Interviewer: The target is a DUF4286 domain-containing protein from Nocardiaceae: MDGMSLYIVQTNAVEGRDDEFNEWYDSTHVPDVLSIDGFESAQRFKRSTALDQPDVPTPPYEYSVLYEVSGDPVAAIDRLRAAVVGGRIELTDAMVPGSGSLLLTSLGSKVLASNRGD

The starting binder is a nanobody, numbered sequentially along its chain: QVQLQESGGGLVQAGGSLRLSCAASGRTGLIYSRGWYRQAPGKERELVATITWDGIINYADSVRGRFTIARDNAKNTVYLQMNSLNPEDTAVYYCNARIYIPSAQLRIDYWGQGTQVTVSS

A model of the two together, with the target as the first chain:
Amino acid sequence: MDGMSLYIVQTNAVEGRDDEFNEWYDSTHVPDVLSIDGFESAQRFKRSTALDQPDVPTPPYEYSVLYEVSGDPVAAIDRLRAAVVGGRIELTDAMVPGSGSLLLTSLGSKVLASNRGD
Amino acid sequence: QVQLQESGGGLVQAGGSLRLSCAASGRTGLIYSRGWYRQAPGKERELVATITWDGIINYADSVRGRFTIARDNAKNTVYLQMNSLNPEDTAVYYCNARIYIPSAQLRIDYWGQGTQVTVSS
């Protein structure tokens, strides 16, 4: 979708509780966030170690979710905030309190690979 | 929700020591940081000390070297050891717990009722 913002949330699971964390995220949290007007899609990712280098500090977060947000992304996040304050968003104790987030605005349309190969 | 209960305040002579305690109950697994703030009459509430979930400690310059924040995770309790007290430390001391909800970019502060510390000259 053209004109979408991207909202990225990065977290860690409490050691030994990844299954509980992921079940909550997949079955409860993502559906709850997507029920808020403006949140159009979500995709979850786990950090790969494939590119880690011995002398380079690793990024601090093992899990990310990428939300596509339509319209004014600040307004969408405000609606989510109100839902959390109102007790409509279930939280988990399986998430480590430290986290990151990043709101990105589009610089242009999504560009797809064309005619790769012949 | 998080509930906080402070104890350990009182009257002490300049140069003395006190130890404040703050027990937390409720949904404590979500707590990002614990801390102590203080408010003297006619002044705004100011930071004294904080400790994050991963152990990063910060002190106000006015108390650095005299006060020590410590945590007992088994008791869900945070302590403030106050040494070399002077009359300028007289204030109501409030404990704080801060929760951060990253999807909503929401920080929620919980406060205790406060405990009076009075340092006589």

The structures and binding effects, however plausible, are computed rather than measured.

What is the verdict on a binder with histidine in place of Arg27, valine in place of Ile31 and proline in place of Ser103?

Designer: Highly detrimental, by prediction. In CDR1, Arg27 forms a salt bridge with target Asp93, while Ile31 grazes target Pro97. In CDR3, Ser103 hydrogen-bonds to target Tyr7 and His29. The candidate has no reliable modelled placement. Losing the charge or the hydroxyl could matter, but their effects cannot be separated.

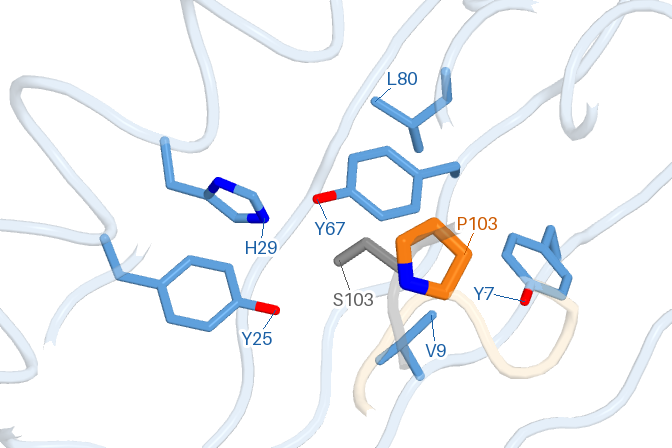
Proline in place of Ser103, with the old side chain gray, the new one orange and target residues, including Tyr7 and His29, blue. Only one of the repeated predictions is pictured each time, with dashes for its possible hydrogen bonds; the discussion ignores those that don't recur across predictions.

Interviewer: What is the binding consequence of tyrosine in place of Trp53, aspartate in place of Tyr100 and methionine in place of Leu106?

Designer: Enhanced predicted binding, so this becomes the incumbent, the design to build on. In CDR2, Tyr53 covers target Val96, Pro97 and Gly98 as tryptophan does. In CDR3, Asp100 has no lasting contact, where tyrosine has only faint ones, and Met106 keeps target Arg81 and Val84 but drops Val85. Binder Arg27 and Pro102 also lose some packing, so the contacts don't explain the gain.

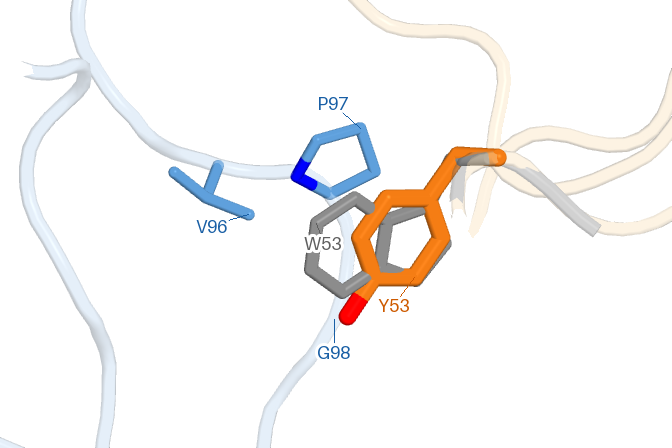
Tyrosine in place of Trp53, with target Val96, Pro97 and Gly98.

Interviewer: Any benefit from asparagine in place of Gly29, threonine in place of Pro102 and asparagine in place of Ser103?

Designer: None, they are a large predicted liability. The incumbent's Gly29 is peripheral, but Pro102 rests against target Met95 and Ser99, and both it and Ser103 bond through their backbones to target Tyr7. No dependable complex emerges, perhaps because this stretch of CDR3 needs proline's rigidity.

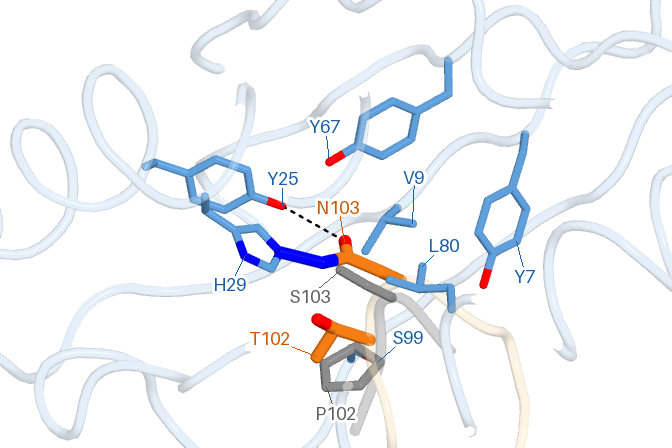
Threonine in place of Pro102 and asparagine in place of Ser103, with target Tyr7, His29 and Ser99.

Interviewer: What do arginine in place of Tyr32, serine in place of Pro102 and arginine in place of Ala104 do to the complex?

Designer: They are predicted to weaken it greatly, leaving its geometry uncertain. In CDR1, Tyr32 lies against target Pro97 and Gly98, while in CDR3, Ala104 meets the target helix at Leu80 and Arg81. Long, charged side chains may suit neither spot, and serine may loosen the loop.

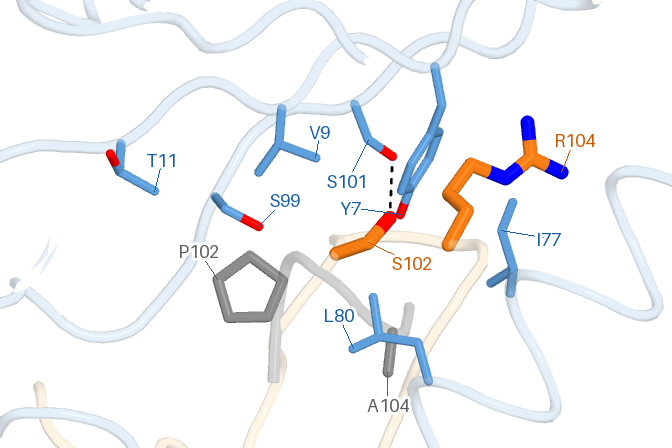
Serine in place of Pro102 and arginine in place of Ala104, with target Tyr7, Leu80 and Ser99.

Interviewer: Would serine in place of Leu30, tryptophan in place of Tyr53 and leucine in place of Ser103 mature affinity?

Designer: No, predicted affinity erodes. Position 30 trades packing on target Leu91 for a hydrogen bond to the target's Met95 backbone, and position 53 loses target Gly98. Leu103 reaches target Leu80 but gives up the bonds to Tyr7 and His29. Binder Arg27 also loses its salt bridge, and Gln105 its bond to target Ser101. The new contacts seem not to repay these losses.

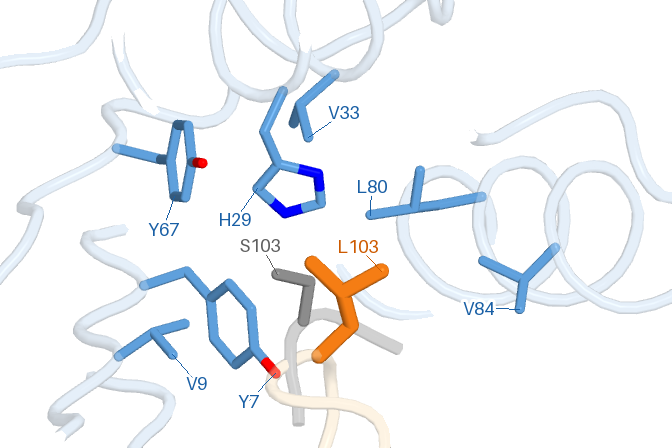
Leucine in place of Ser103, with target Tyr7, His29 and Leu80.

Interviewer: Will the target be bound less tightly with leucine in place of Gly29, tryptophan in place of Tyr53 and tryptophan in place of Gln105?

Designer: Yes, far less tightly, by prediction. In CDR3, Gln105 leans on target Tyr7 and hydrogen-bonds to target Arg81 and Ser101. A bulky ring may not fit there, though without a trustworthy structure the other substitutions remain suspects.

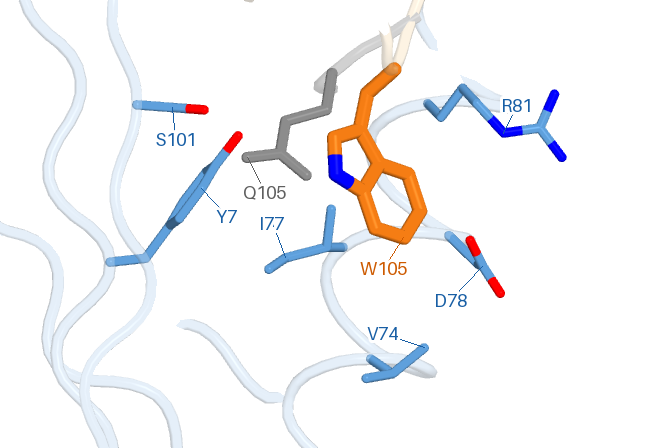
Tryptophan in place of Gln105, with target Tyr7, Arg81 and Ser101.

Interviewer: Your verdict on lysine in place of Tyr32, methionine in place of Arg34 and asparagine in place of Gln105?

Designer: Strongly detrimental as computed, with no clear binding arrangement. Binder Arg34 has no stable target contact to lose, but lysine removes the ring lying on target Pro97, and asparagine shortens the side chain that reaches target Ser101. None can be blamed individually.

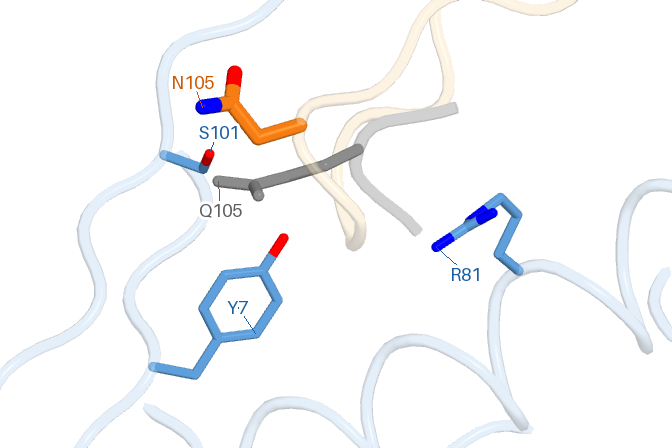
Asparagine in place of Gln105, with target Tyr7, Arg81 and Ser101.

Interviewer: How does binding respond to threonine in place of Gly29, leucine in place of Ile31 and lysine in place of Gln105?

Designer: Predicted binding is sharply reduced. The incumbent's Gly29 and Ile31 only skim the target loop around Pro97, while lysine replaces a neutral amide with a positive charge near target Arg81. Repulsion is plausible, but the new contacts are unresolved.

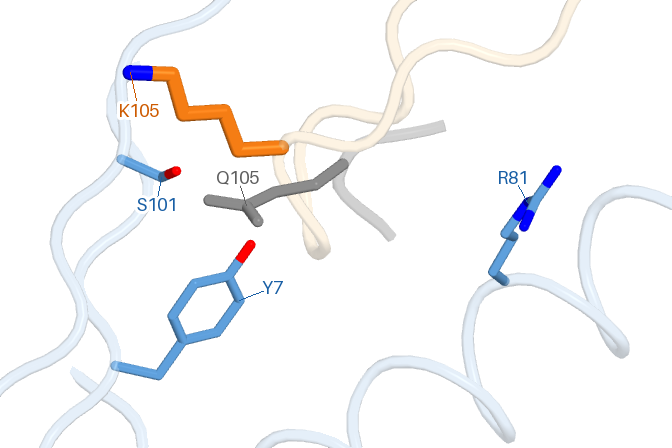
Lysine in place of Gln105, with target Tyr7, Arg81 and Ser101.

Interviewer: Is anything gained from aspartate in place of both Leu30 and Ile31, with leucine in place of Ile108?

Designer: No, a heavy loss is predicted, and the binder finds no convincing position. Its Leu30 ordinarily packs against target Leu91, a nonpolar contact that a carboxylate would probably serve poorly. Both isoleucines touch the target only lightly.

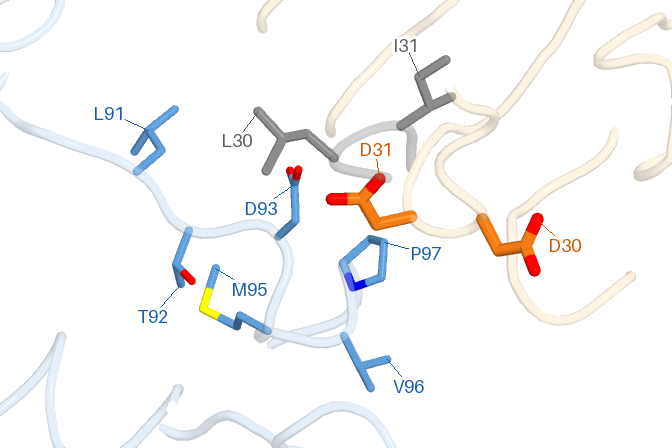
Aspartate in place of Leu30 and Ile31, laid onto the incumbent's pose, with target Leu91, Asp93 and Pro97.

Interviewer: What does glycine in place of Ala104, alone, do to the strength of the complex?

Designer: It weakens the modelled complex severely, leaving no reliable fit. Alanine nestles against target Leu80 and Arg81, with its backbone bonded to the latter. Glycine removes the methyl group and frees the backbone, and either change could account for the loss.

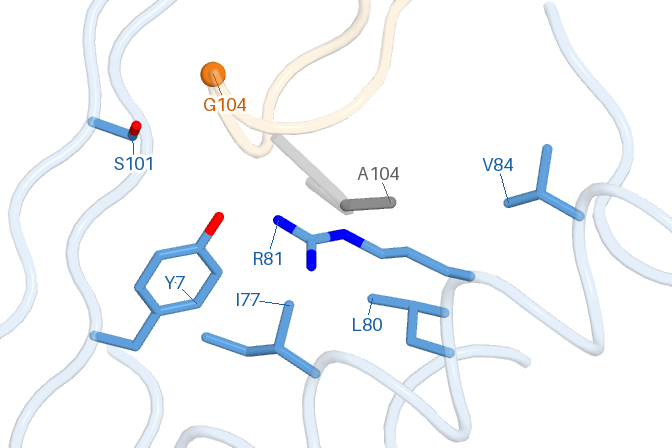
Glycine in place of Ala104, laid onto the incumbent's pose, with target Leu80 and Arg81.

Interviewer: Are glutamate in place of Ile31, phenylalanine in place of Tyr53 and valine in place of Ala104 affinity-maturing?

Designer: No, expected affinity falls steeply. Branched valine may crowd target Leu80 and Arg81, where alanine fits. However, the binder also gains a charge and loses a hydroxyl near target Pro97, and the structure is too uncertain to distinguish these causes.

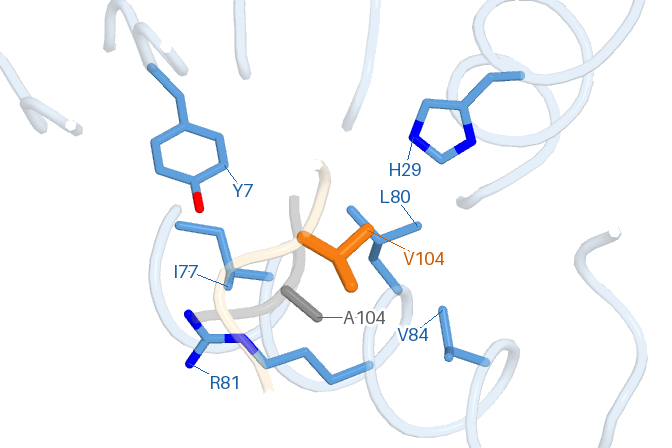
Valine in place of Ala104, with target Leu80, Arg81 and Val84.

Interviewer: Does leucine in place of Met106 loosen the hold on the target?

Designer: Yes, the predicted hold is much looser, although this restores the starting residue. Both side chains lie against target Arg81 and Val84, so the contacts don't explain it. Flexible, unbranched methionine may simply settle better on that helix.

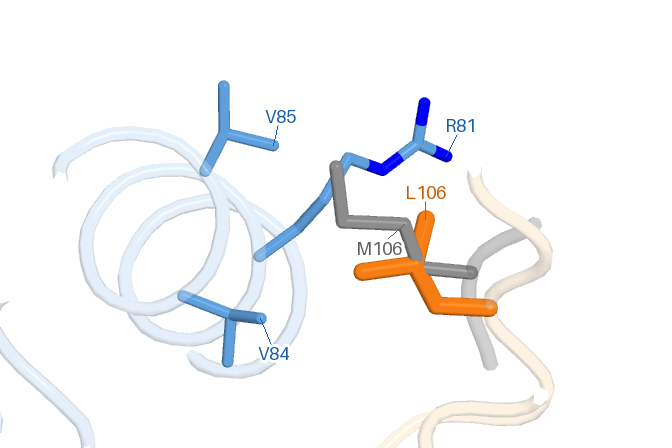
Leucine in place of Met106, with target Arg81, Val84 and Val85.

Interviewer: What is the verdict on asparagine in place of Tyr32?

Designer: Very detrimental in the prediction, with no credible docking. Tyrosine covers target Pro97 and Gly98, and aromatic rings often stack well on proline. A small amide probably cannot supply that broad surface, which also fits the results with arginine and lysine here.

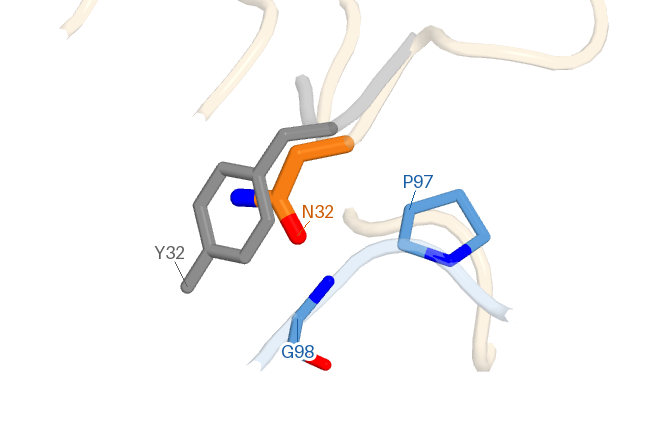
Asparagine in place of Tyr32, with target Pro97 and Gly98.

Interviewer: What follows for binding from aspartate in place of Arg27, methionine in place of Ile31 and proline in place of Ala104?

Designer: Greatly reduced predicted binding, and no settled interface. Aspartate reverses the charge facing target Asp93, and proline may distort the backbone that bonds to target Arg81. Either looks costly, while the part played by peripheral position 31 is unknown.

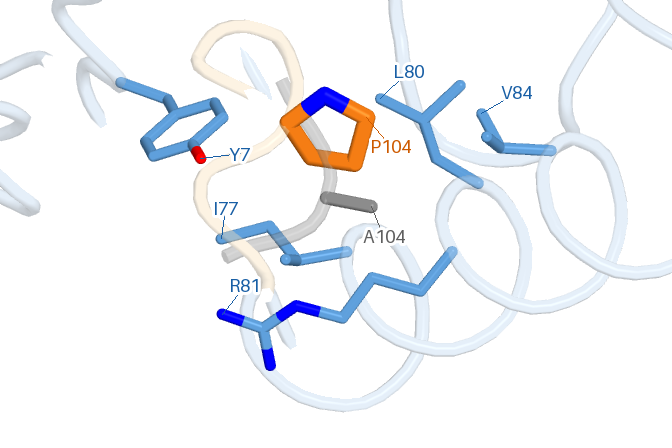
Proline in place of Ala104, with target Tyr7, Leu80 and Arg81.

Interviewer: Any benefit from lysine in place of Arg27, asparagine in place of Tyr32 and tyrosine in place of Ser103?

Designer: None, the computed penalty is large and the placement doubtful. Lysine keeps the charge facing target Asp93, but binder Asn32 is already damaging alone. Tyrosine may also be too large for serine's spot beside target His29.

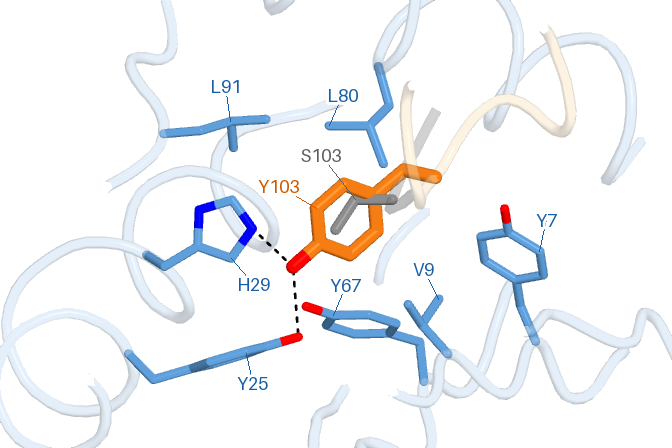
Tyrosine in place of Ser103, with target Tyr7, Tyr25 and His29.

Interviewer: How does the complex fare with valine in place of Ile31 and leucine in place of both Ile101 and Met106?

Designer: It is predicted to be much weaker, with no well-defined arrangement. The incumbent's Ile101, in CDR3, spans target Val84 and Leu91, and moving its branch point might spoil that fit. But Leu106 is harmful by itself, so the other substitutions cannot be judged.

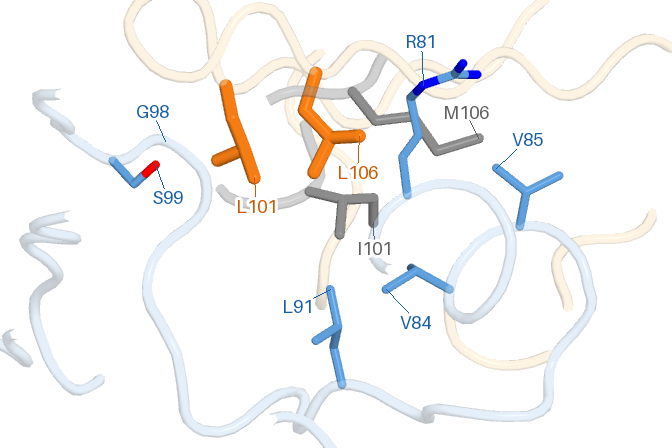
Leucine in place of Met106 and Ile101, with target Arg81, Val84 and Leu91.

Interviewer: Would valine in place of Ile108 count as affinity maturation?

Designer: No, computed affinity drops a long way, and the binder cannot be placed with confidence. Its Ile108 merely brushes target Val84, so direct contacts explain little. It may help support the shape of CDR3.

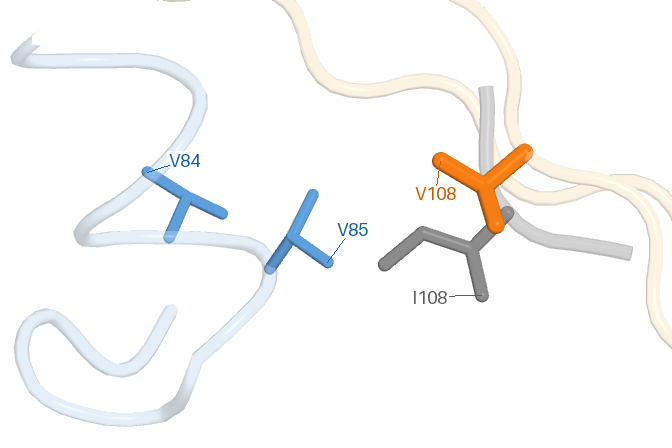
Valine in place of Ile108, with target Val84 and Val85.

Interviewer: Is the target held less tightly with tryptophan in place of Tyr53, valine in place of Ile101 and asparagine in place of Gln105?

Designer: No, more tightly by prediction, and all three pass into a new incumbent. Trp53 keeps the packing on target Val96 to Gly98 and adds a hydrogen bond to the Pro97 backbone. Val101 retains target Val84 and Leu91. Asn105 gives up packing on target Tyr7 and the bond to target Ser101, but its backbone now bonds to Tyr7 as well as target Arg81. Trp53 and Asn105 also appear in losing candidates, so the accompanying substitutions seem to matter.

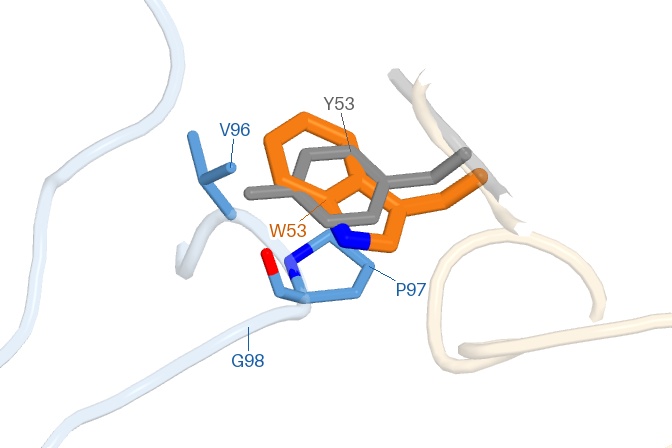
Tryptophan in place of Tyr53, with target Val96, Pro97 and Gly98.

Interviewer: Your verdict on tyrosine in place of Asp100?

Designer: Beneficial, as predicted, and it is kept. In the incumbent, Asp100 hydrogen-bonds to target Gly98 and Ser99, whereas tyrosine makes no persistent contact. Binder Pro102 regains packing on target Val9, while Ser103 and Asn105 lose their backbone bonds to target Tyr7. The loop may sit more comfortably, but the contacts offer no clear explanation.

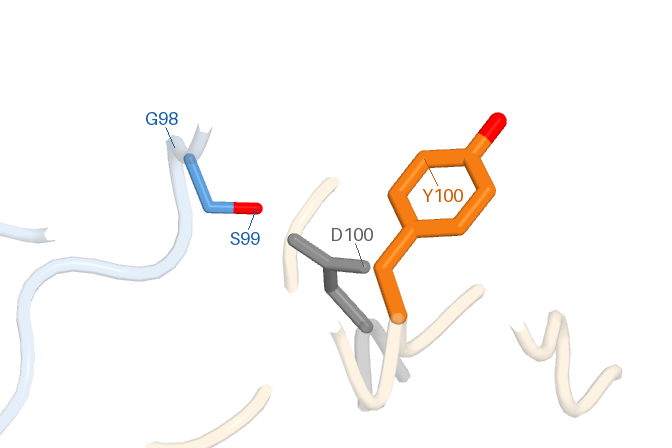
Tyrosine in place of Asp100, with target Gly98 and Ser99.

Interviewer: Which design is best overall?

Designer: This last candidate, predicted to be far better than the start, with a confidently modelled interface. It carries valine in place of Ile101, asparagine in place of Gln105 and methionine in place of Leu106, while Trp53 and Tyr100 are back as they began.

Its sequence is: QVQLQESGGGLVQAGGSLRLSCAASGRTGLIYSRGWYRQAPGKERELVATITWDGIINYADSVRGRFTIARDNAKNTVYLQMNSLNPEDTAVYYCNARIYVPSANMRIDYWGQGTQVTVSS

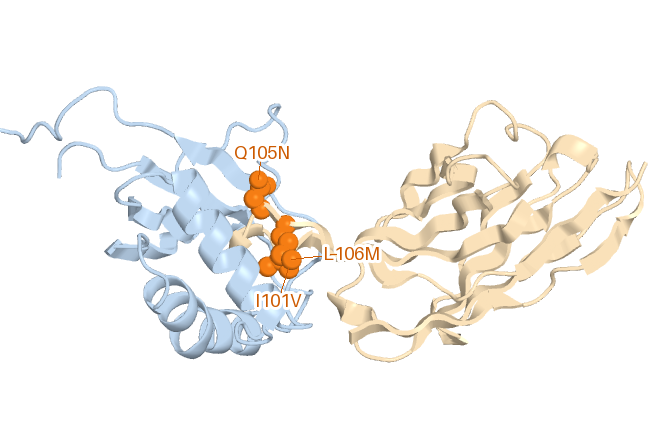
The whole final complex, with the target pale blue, the binder pale orange and side chains that differ from the start as orange spheres.

Interviewer: What does this target want from a binder?

Designer: The predictions favor compact CDR3 residues against the target's helices and strands. Val101 supplies nonpolar packing on target Val84 and Leu91, and Pro102 meets target Tyr7, Val9 and Met95. Ser103 offers a small hydrogen-bonding partner for target His29. Along the target helix from Leu80 to Val84, they favor Ala104's methyl group, Asn105's backbone bond and flexible Met106.

On the target loop from Leu91 to Gly98, they favor the binder's positive Arg27, nonpolar Leu30 and aromatic rings at 32 and 53.

Single substitutions argue most directly against Asn32, Gly104, Leu106 and Val108 in the binder, and for tyrosine over aspartate at 100. Combined substitutions suggest, less firmly, avoiding replacement of Pro102 or Ser103, larger residues at 104, and bulk or positive charge at 105. Even conservative changes can carry a large predicted cost here.